The target was phosphoglycerate mutase from Bacteroidota.

Target sequence: MRGSLILFFLVIGSSLWAQESTTYYLIRHAEKDRVNPGNSNPHLTKKGKQRAQYWNKVFEGVVFDCIYSTPYFRTIETVKPTALQQQLPIFYYDMKRLYNDEFKDKNRGKTVLVVGHSNTTPYLANAILKKEVYPEINDRVNGLLYIIHVRGEIASGQVLSID

Starting minibinder sequence: QDDDDEEELLELLDEEEMKLLKEFMKKYGFKNLKEMIEFLKKLSKKVNSYREFYKKLSALYGGDITFVILFIYFQQLQQ

A model of the two together, with the target as the first chain:
Amino acid sequence: MRGSLILFFLVIGSSLWAQESTTYYLIRHAEKDRVNPGNSNPHLTKKGKQRAQYWNKVFEGVVFDCIYSTPYFRTIETVKPTALQQQLPIFYYDMKRLYNDEFKDKNRGKTVLVVGHSNTTPYLANAILKKEVYPEINDRVNGLLYIIHVRGEIASGQVLSID
Amino acid sequence: QDDDDEEELLELLDEEEMKLLKEFMKKYGFKNLKEMIEFLKKLSKKVNSYREFYKKLSALYGGDITFVILFIYFQQLQQ
Repeated sequence: MRGSLILFFLVIGSSLWAQESTTYYLIRHAEKDRVNPGNSNPHLTKKGKQRAQYWNKVFEGVVFDCIYSTPYFRTIETVKPTALQQQLPIFYYDMKRLYNDEFKDKNRGKTVLVVGHSNTTPYLANAILKKEVYPEINDRVNGLLYIIHVRGEIASGQVLSID
Repeated sequence: QDDDDEEELLELLDEEEMKLLKEFMKKYGFKNLKEMIEFLKKLSKKVNSYREFYKKLSALYGGDITFVILFIYFQQLQQ
């Protein structure tokens, strides 16, 4: 029965060399309400809510498997339109234990959205890259998109300004 | 206190989502969020994934309210 053996080897060979890749999309929360500086958990401004909708538009060609957020109104609200559109839950992560072995294993081979803060977002990007590439985000900048690709032990990334 | 947890969850909803939630809870006789969450918890045991759960609830209740009730449910699970 035929040349099935040759096709079988070609399929197996292709599978053996294709390692799963993980793609992280990292953003800072959108514009927060700054009226009360003592409020540790402000909501987004109207402009911030418009940016949250715009992030959903930016991501329309991307199929996420997971969405992670810190447990703050501003971060949750930033990704809520995308979560609604893609019918995904928003999972919390602990900023102090971000990018440990459990997180890496859980997300291996997946396309992942992570929303954080001006300090934690570039920190996560650098942790994934295993090098200090990105500085802390300026307090008034809310449109940076970090895209980090991971395959095995190799990671590469870029940052885009989406305004 | 117990009511503080419910208020914090509700602060994540906008006006339209709160309206949808209130109408849903009145229509189906949930006295409070705890009753709705327990109902959803029982239903969650009959599905194997979030997407399956979402599809089943959407077929029963519509997509907009499904996102709202599942959003509340999953935020509560992470408390």

All structures, and every verdict on whether binding rose, fell or held, were computed rather than measured.

## Round 1: Q75L

What Q75L did to predicted binding was weaken it greatly. On binder helix 5, Gln75 had rested against the target's Tyr92 and hydrogen-bonded to it. Leucine cannot make that bond, which may have mattered in the starting design, but the variant could not be placed reliably on the target. The starting design remained the current lead.

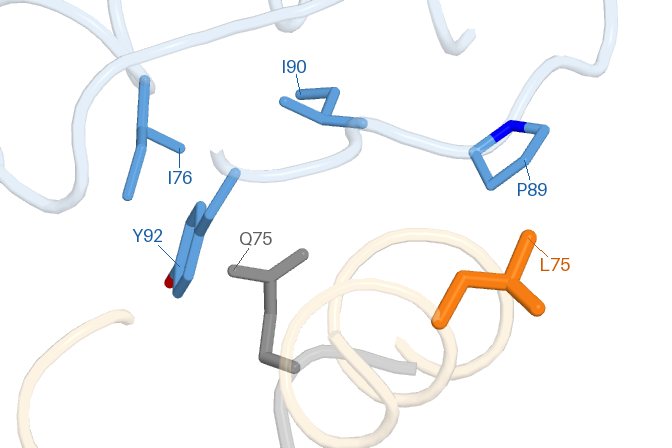
Q75L overlaid on the earlier pose, with the old side chain gray, the new one orange, and target Ile76, Pro89, Ile90 and Tyr92 blue. Here and below, any dashes link polar atoms that lie close in one sampled model; the discussion ignores those that don't recur across predictions.

## Round 2: Y50M

The computed expectation was that Y50M weakened binding. Tyr50, on binder helix 4, had lain against the target loop at Gln87, Leu88 and Pro89. Flexible methionine may be a poor replacement for a flat ring there, though no dependable complex emerged to confirm it. Tyrosine stayed.

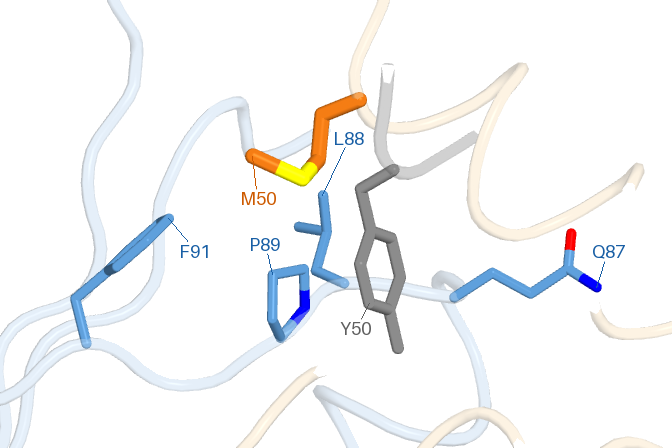
Y50M beside target Gln87, Leu88, Pro89 and Phe91.

## Round 3: Q75M

The call for Q75M was that predicted binding went sharply down. Like leucine, methionine lacks the amide that linked the binder's Gln75 to target Tyr92, and its own contacts were uncertain. A hydrophobic side chain alone apparently did not compensate in this design, and the substitution was dropped.

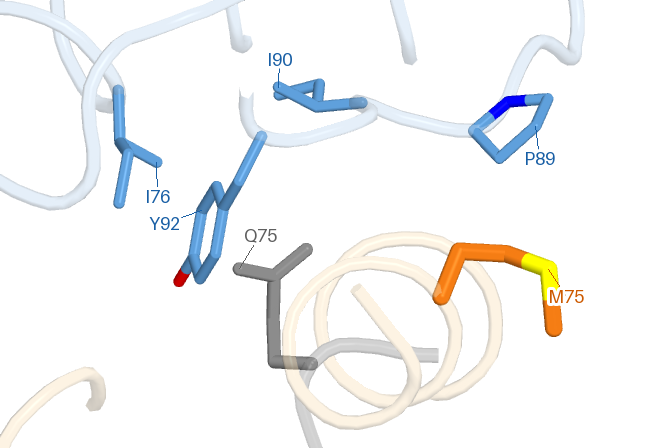
Q75M overlaid on the earlier pose, with target Ile76, Pro89, Ile90 and Tyr92.

## Round 4: Y50L

According to the prediction, the Y50L variant bound far worse than the current lead, and it was set aside. Its position on the target was unresolved. With both leucine and methionine falling short, the target's Gln87 to Pro89 stretch seemed to prefer a broad aromatic face at binder position 50.

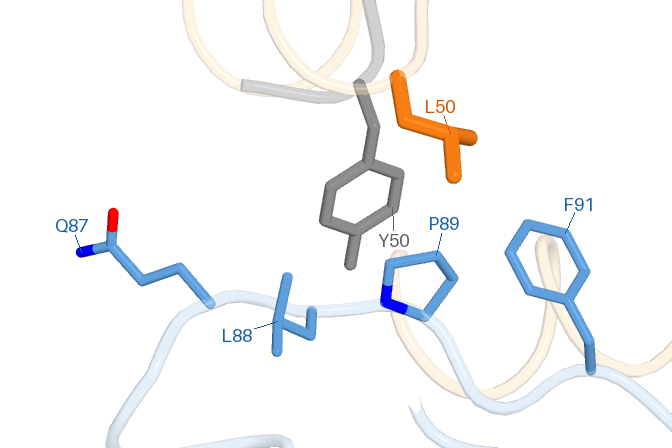
Y50L overlaid on the earlier pose, with target Gln87, Leu88, Pro89 and Phe91.

## Round 5: E11F

This round examined E11F, and modelled binding was diminished by it. Glu11, on binder helix 1, had leaned against the target's helical Phe73. A second ring could in principle stack there, but no trustworthy structure showed such a pairing. Glutamate was retained.

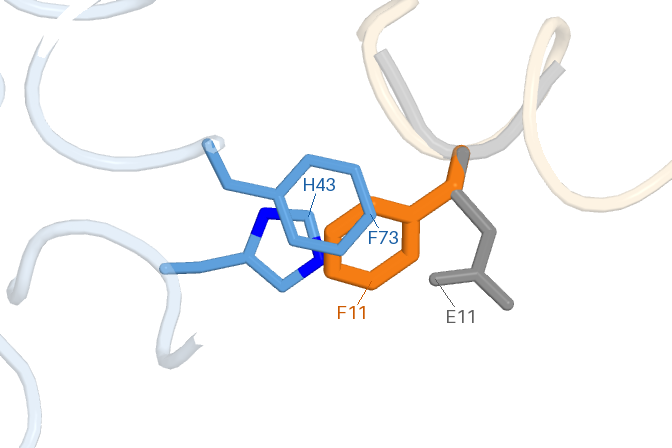
E11F overlaid on the earlier pose, with target His43 and Phe73.

## Round 6: L12K

Judged against the current lead, L12K conferred essentially no change in predicted binding. Leu12, on binder helix 1, had touched target Phe73 and Ile76 while its backbone hydrogen-bonded to Lys80. Lysine kept the Phe73 contact and the backbone bond, lost Ile76, and added a hydrogen bond to target Tyr92. The loss and gain plausibly offset each other, and leucine stayed.

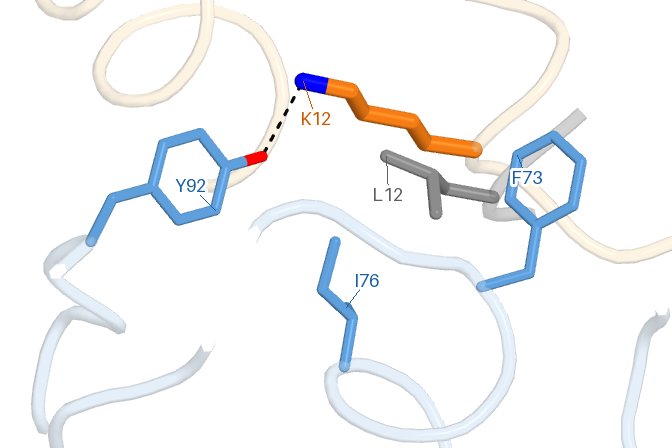
L12K beside target Phe73, Ile76 and Tyr92.

## Round 7: E11M, L13F and Y50F

Together, E11M, L13F and Y50F weakened predicted binding, and none was kept. The binder's Glu11 had met target Phe73, its loop residue Leu13 had only grazed Lys80, and its Tyr50 had covered Gln87 to Pro89. With three simultaneous changes and no reliable arrangement of the complex, the loss could not be assigned to any one substitution.

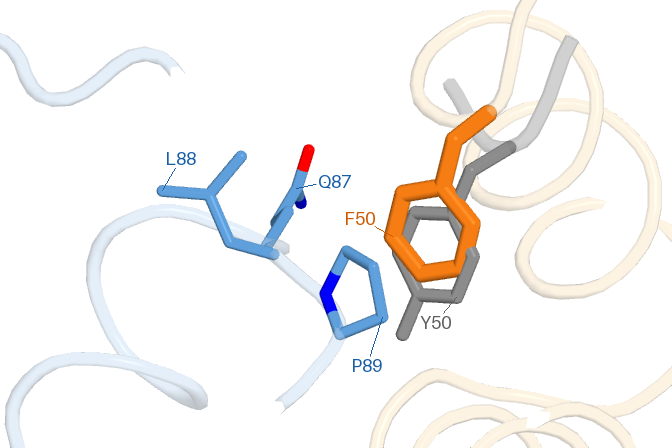
Y50F beside target Gln87, Leu88 and Pro89.

## Round 8: E11R

E11R was expected, from the computation, to weaken binding. Arginine reversed the binder's charge beside target Phe73 and added length. Either might have been unwelcome, but the new contacts could not be established. The starting design was still the current lead.

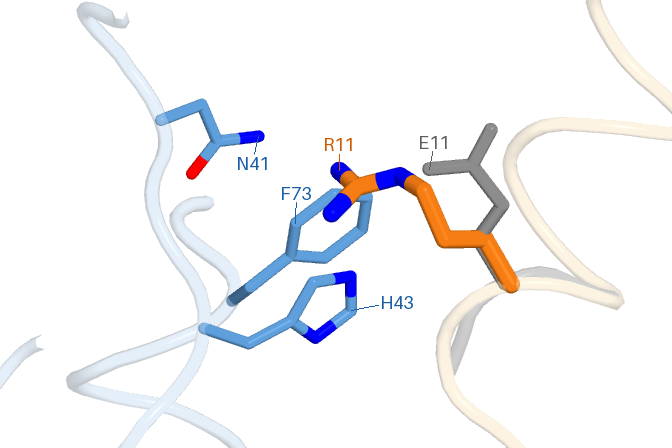
E11R overlaid on the earlier pose, with target Asn41, His43 and Phe73.

## Round 9: F67A

For F67A, the call was that predicted binding went sharply up. Phe67, on binder helix 5, had pressed against Lys80 and Leu84 of a target helix, whereas alanine only brushed Leu84. Contacts appeared elsewhere: binder Glu11 hydrogen-bonded to target His43, binder Leu12 reached Glu77, and binder Phe71 met Leu84. The bulky ring had probably kept the surrounding surfaces from settling together. This variant became the current lead.

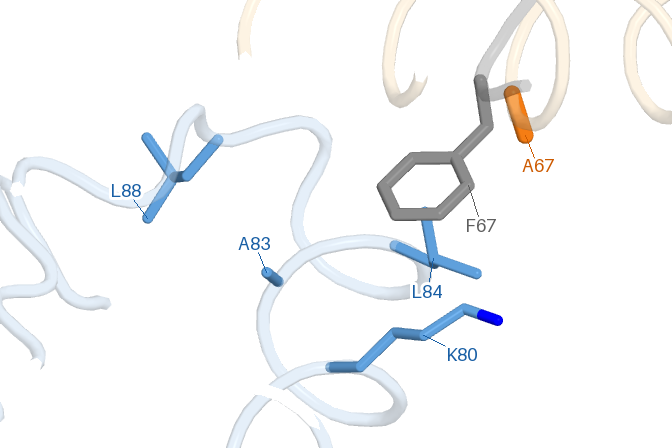
F67A beside target Lys80, Ala83, Leu84 and Leu88.

## Round 10: E11I

The E11I variant was predicted to bind far worse than the current lead and was discarded. Isoleucine touched target His43 and Phe73 but could not reproduce glutamate's hydrogen bond to the histidine. Binder Glu8 also lost contact with Phe73, and binder Leu12 with target Glu77. This suggested that a polar group at position 11 helped seat helix 1.

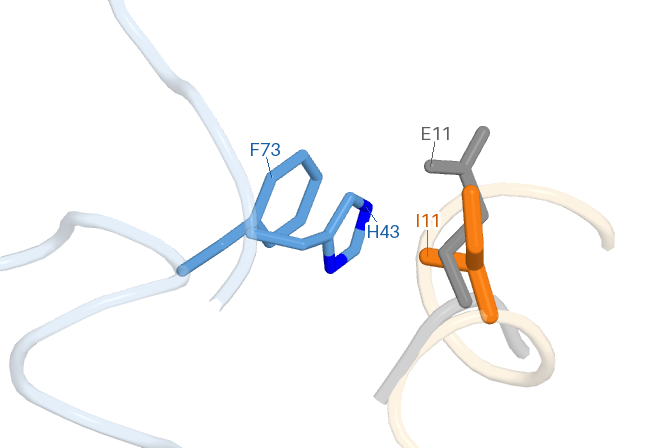
E11I beside target His43 and Phe73.

## Round 11: G63R

When G63R was examined, modelled binding was enhanced. Gly63, on binder helix 5, had made no lasting contact with the target. Arginine lay along target Gln87 and hydrogen-bonded both to it and to the backbone of Gln85, so its reach and multiple donors appeared to suit this polar end of the helix.

Elsewhere, binder Tyr50 gained a hydrogen bond to the backbone of target Asp65, while binder Glu17 and Tyr54 met target Leu84 and Leu88, respectively. G63R joined F67A in the current lead.

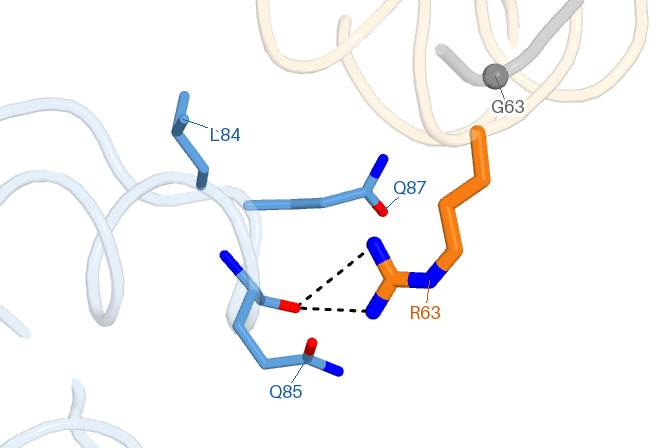
G63R beside target Leu84, Gln85 and Gln87.

## Round 12: L70I

Relative to the current lead, L70I conferred greatly diminished predicted binding. Neither residue at this position on binder helix 5 steadily touched the target, yet the contacts just gained by binder Glu17, Tyr50 and Tyr54 disappeared. Direct contacts offered no explanation, although isoleucine branches close to the backbone and may have disturbed the helix or its packing within the binder. Leucine stayed.

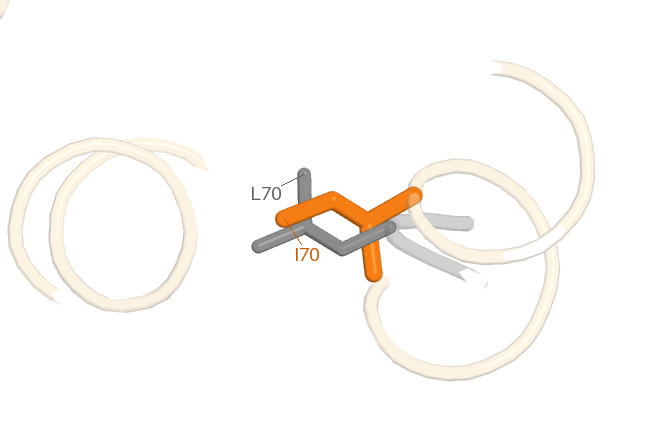
L70I, with no target residue near enough to be drawn.

## Round 13: E11Q, Y54R and F71L

What E11Q, Y54R and F71L jointly did to computed binding was weaken it severely. Binder Gln11 preserved the contacts with target His43 and Phe73. On helix 4, Arg54 kept target Gln87 but lost Leu88, and on helix 5, Leu71 kept target Lys80 and Leu84 but lost Ile76.

Binder Tyr50 came to touch Gln87 and gave up its bond to the Asp65 backbone, and binder Ser58 lost its hydrogen bond to Gln87. Removing two aromatic rings may have thinned the packing, but no substitution was tested alone. All three were dropped.

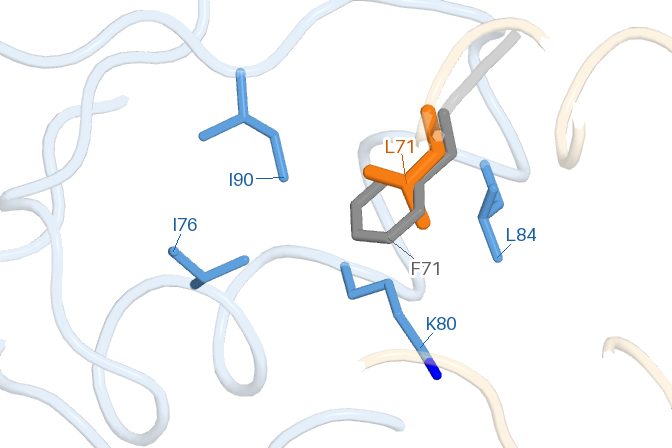
F71L beside target Ile76, Lys80, Leu84 and Ile90.

## Round 14: L20M, S58N and Q75L

The computed expectation was that L20M, S58N and Q75L together strengthened binding. On binder helix 2, Met20 had no persistent target contact, like the leucine before it. On helix 4, Asn58 maintained serine's hydrogen bond to target Gln87. Leu75 exchanged a hydrogen bond to target Tyr92 for nonpolar contact with Ile90 and Tyr92. Binder Arg63 added a bond from its backbone to Gln87, while binder Glu17 and Tyr50 parted from target Leu84 and Leu88, respectively.

Q75L alone had been very damaging in the starting design. The intervening substitutions or its two companions may have made leucine acceptable, so the gain could be credited only to the set. All three entered the current lead.

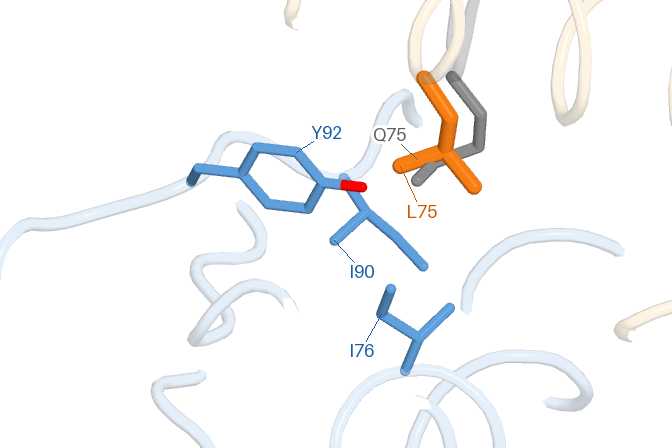
Q75L beside target Ile76, Ile90 and Tyr92.

## Round 15: E11Y, R51W and F74L

The call for E11Y, R51W and F74L was that predicted binding fell steeply. Binder Glu11 had engaged target His43 and Phe73, and Phe74 on helix 5 had rested on target Pro89. Arg51, on helix 4, had formed a salt bridge with target Asp65 and a hydrogen bond to the Phe64 backbone. Uncharged tryptophan cannot supply that bridge, but without a credible model of the complex or separate tests, the cause stayed open. None was carried forward.

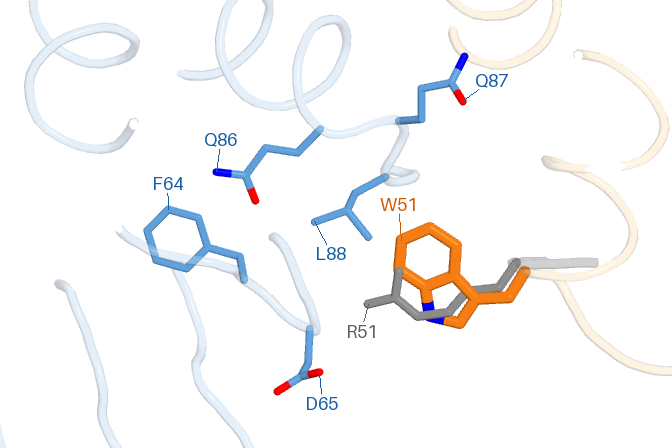
R51W overlaid on the earlier pose, with target Phe64, Asp65, Gln86, Gln87 and Leu88.

## Round 16: Y50F

According to the prediction, the Y50F variant bound about as well as the current lead. Without the hydroxyl, binder residue 50 lost its hydrogen bond to the backbone of target Asp65, but it still touched Pro89 and Phe91 and picked up Leu88. Alongside the earlier methionine and leucine results, this implied that the ring mattered more than the hydroxyl. Tyrosine was retained.

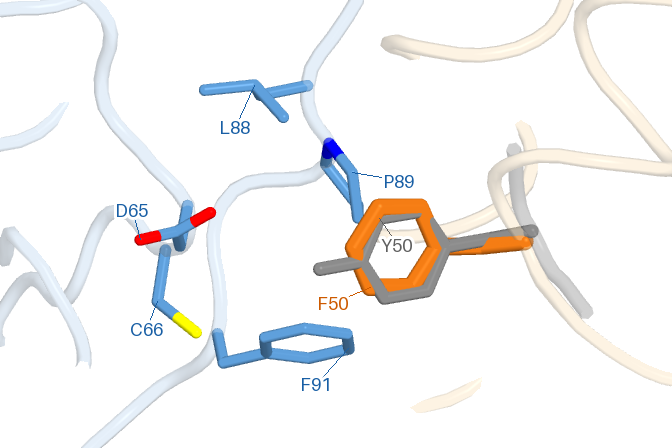
Y50F beside target Asp65, Cys66, Leu88, Pro89 and Phe91.

## The final design and what the predictions favored

The best design was the one from round 14, carrying L20M, S58N, G63R, F67A and Q75L. It was predicted to bind far better than the starting design, and its interface was modelled with confidence.

Final sequence: QDDDDEEELLELLDEEEMKMLKEFMKKYGFKNLKEMIEFLKKLSKKVNSYREFYKKLNALYGRDITAVILFIYFLQLQQ

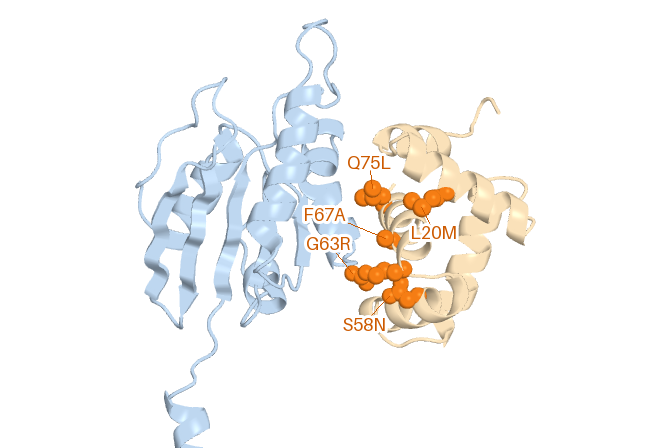
The whole final complex, with the target pale blue, the binder pale orange, and side chains that differ from the start as orange spheres.

The predictions favored aromatic packing along the target's Gln87 to Tyr92 loop, supplied by binder Tyr50, Tyr54 and Phe74, with Phe71 spanning from that loop to the neighboring helix. The evidence was clearest at position 50, where phenylalanine also served, as the other three rings were changed only in combinations. At binder position 67, facing target Leu84, small alanine was strongly preferred to phenylalanine.

Around this packing, the favored design had polar anchors: binder Glu11 to target His43, Arg51 to Asp65, Arg63 to Gln85 and Gln87, and Asn58 to Gln87. The salt bridge from binder Glu17 to Lys80 and the bonds from binder Gln78 to the Ile90 and Tyr92 backbone were present at both start and finish, but neither residue was varied. Position 12 accepted leucine or lysine in the starting design, and leucine at 75 was favored only alongside other changes.

The predictions argued against hydrophobic or positively charged residues at binder position 11, nonaromatic replacements at 50, restoring the ring at 67, and isoleucine at 70, even though that position made no steady contact with the target.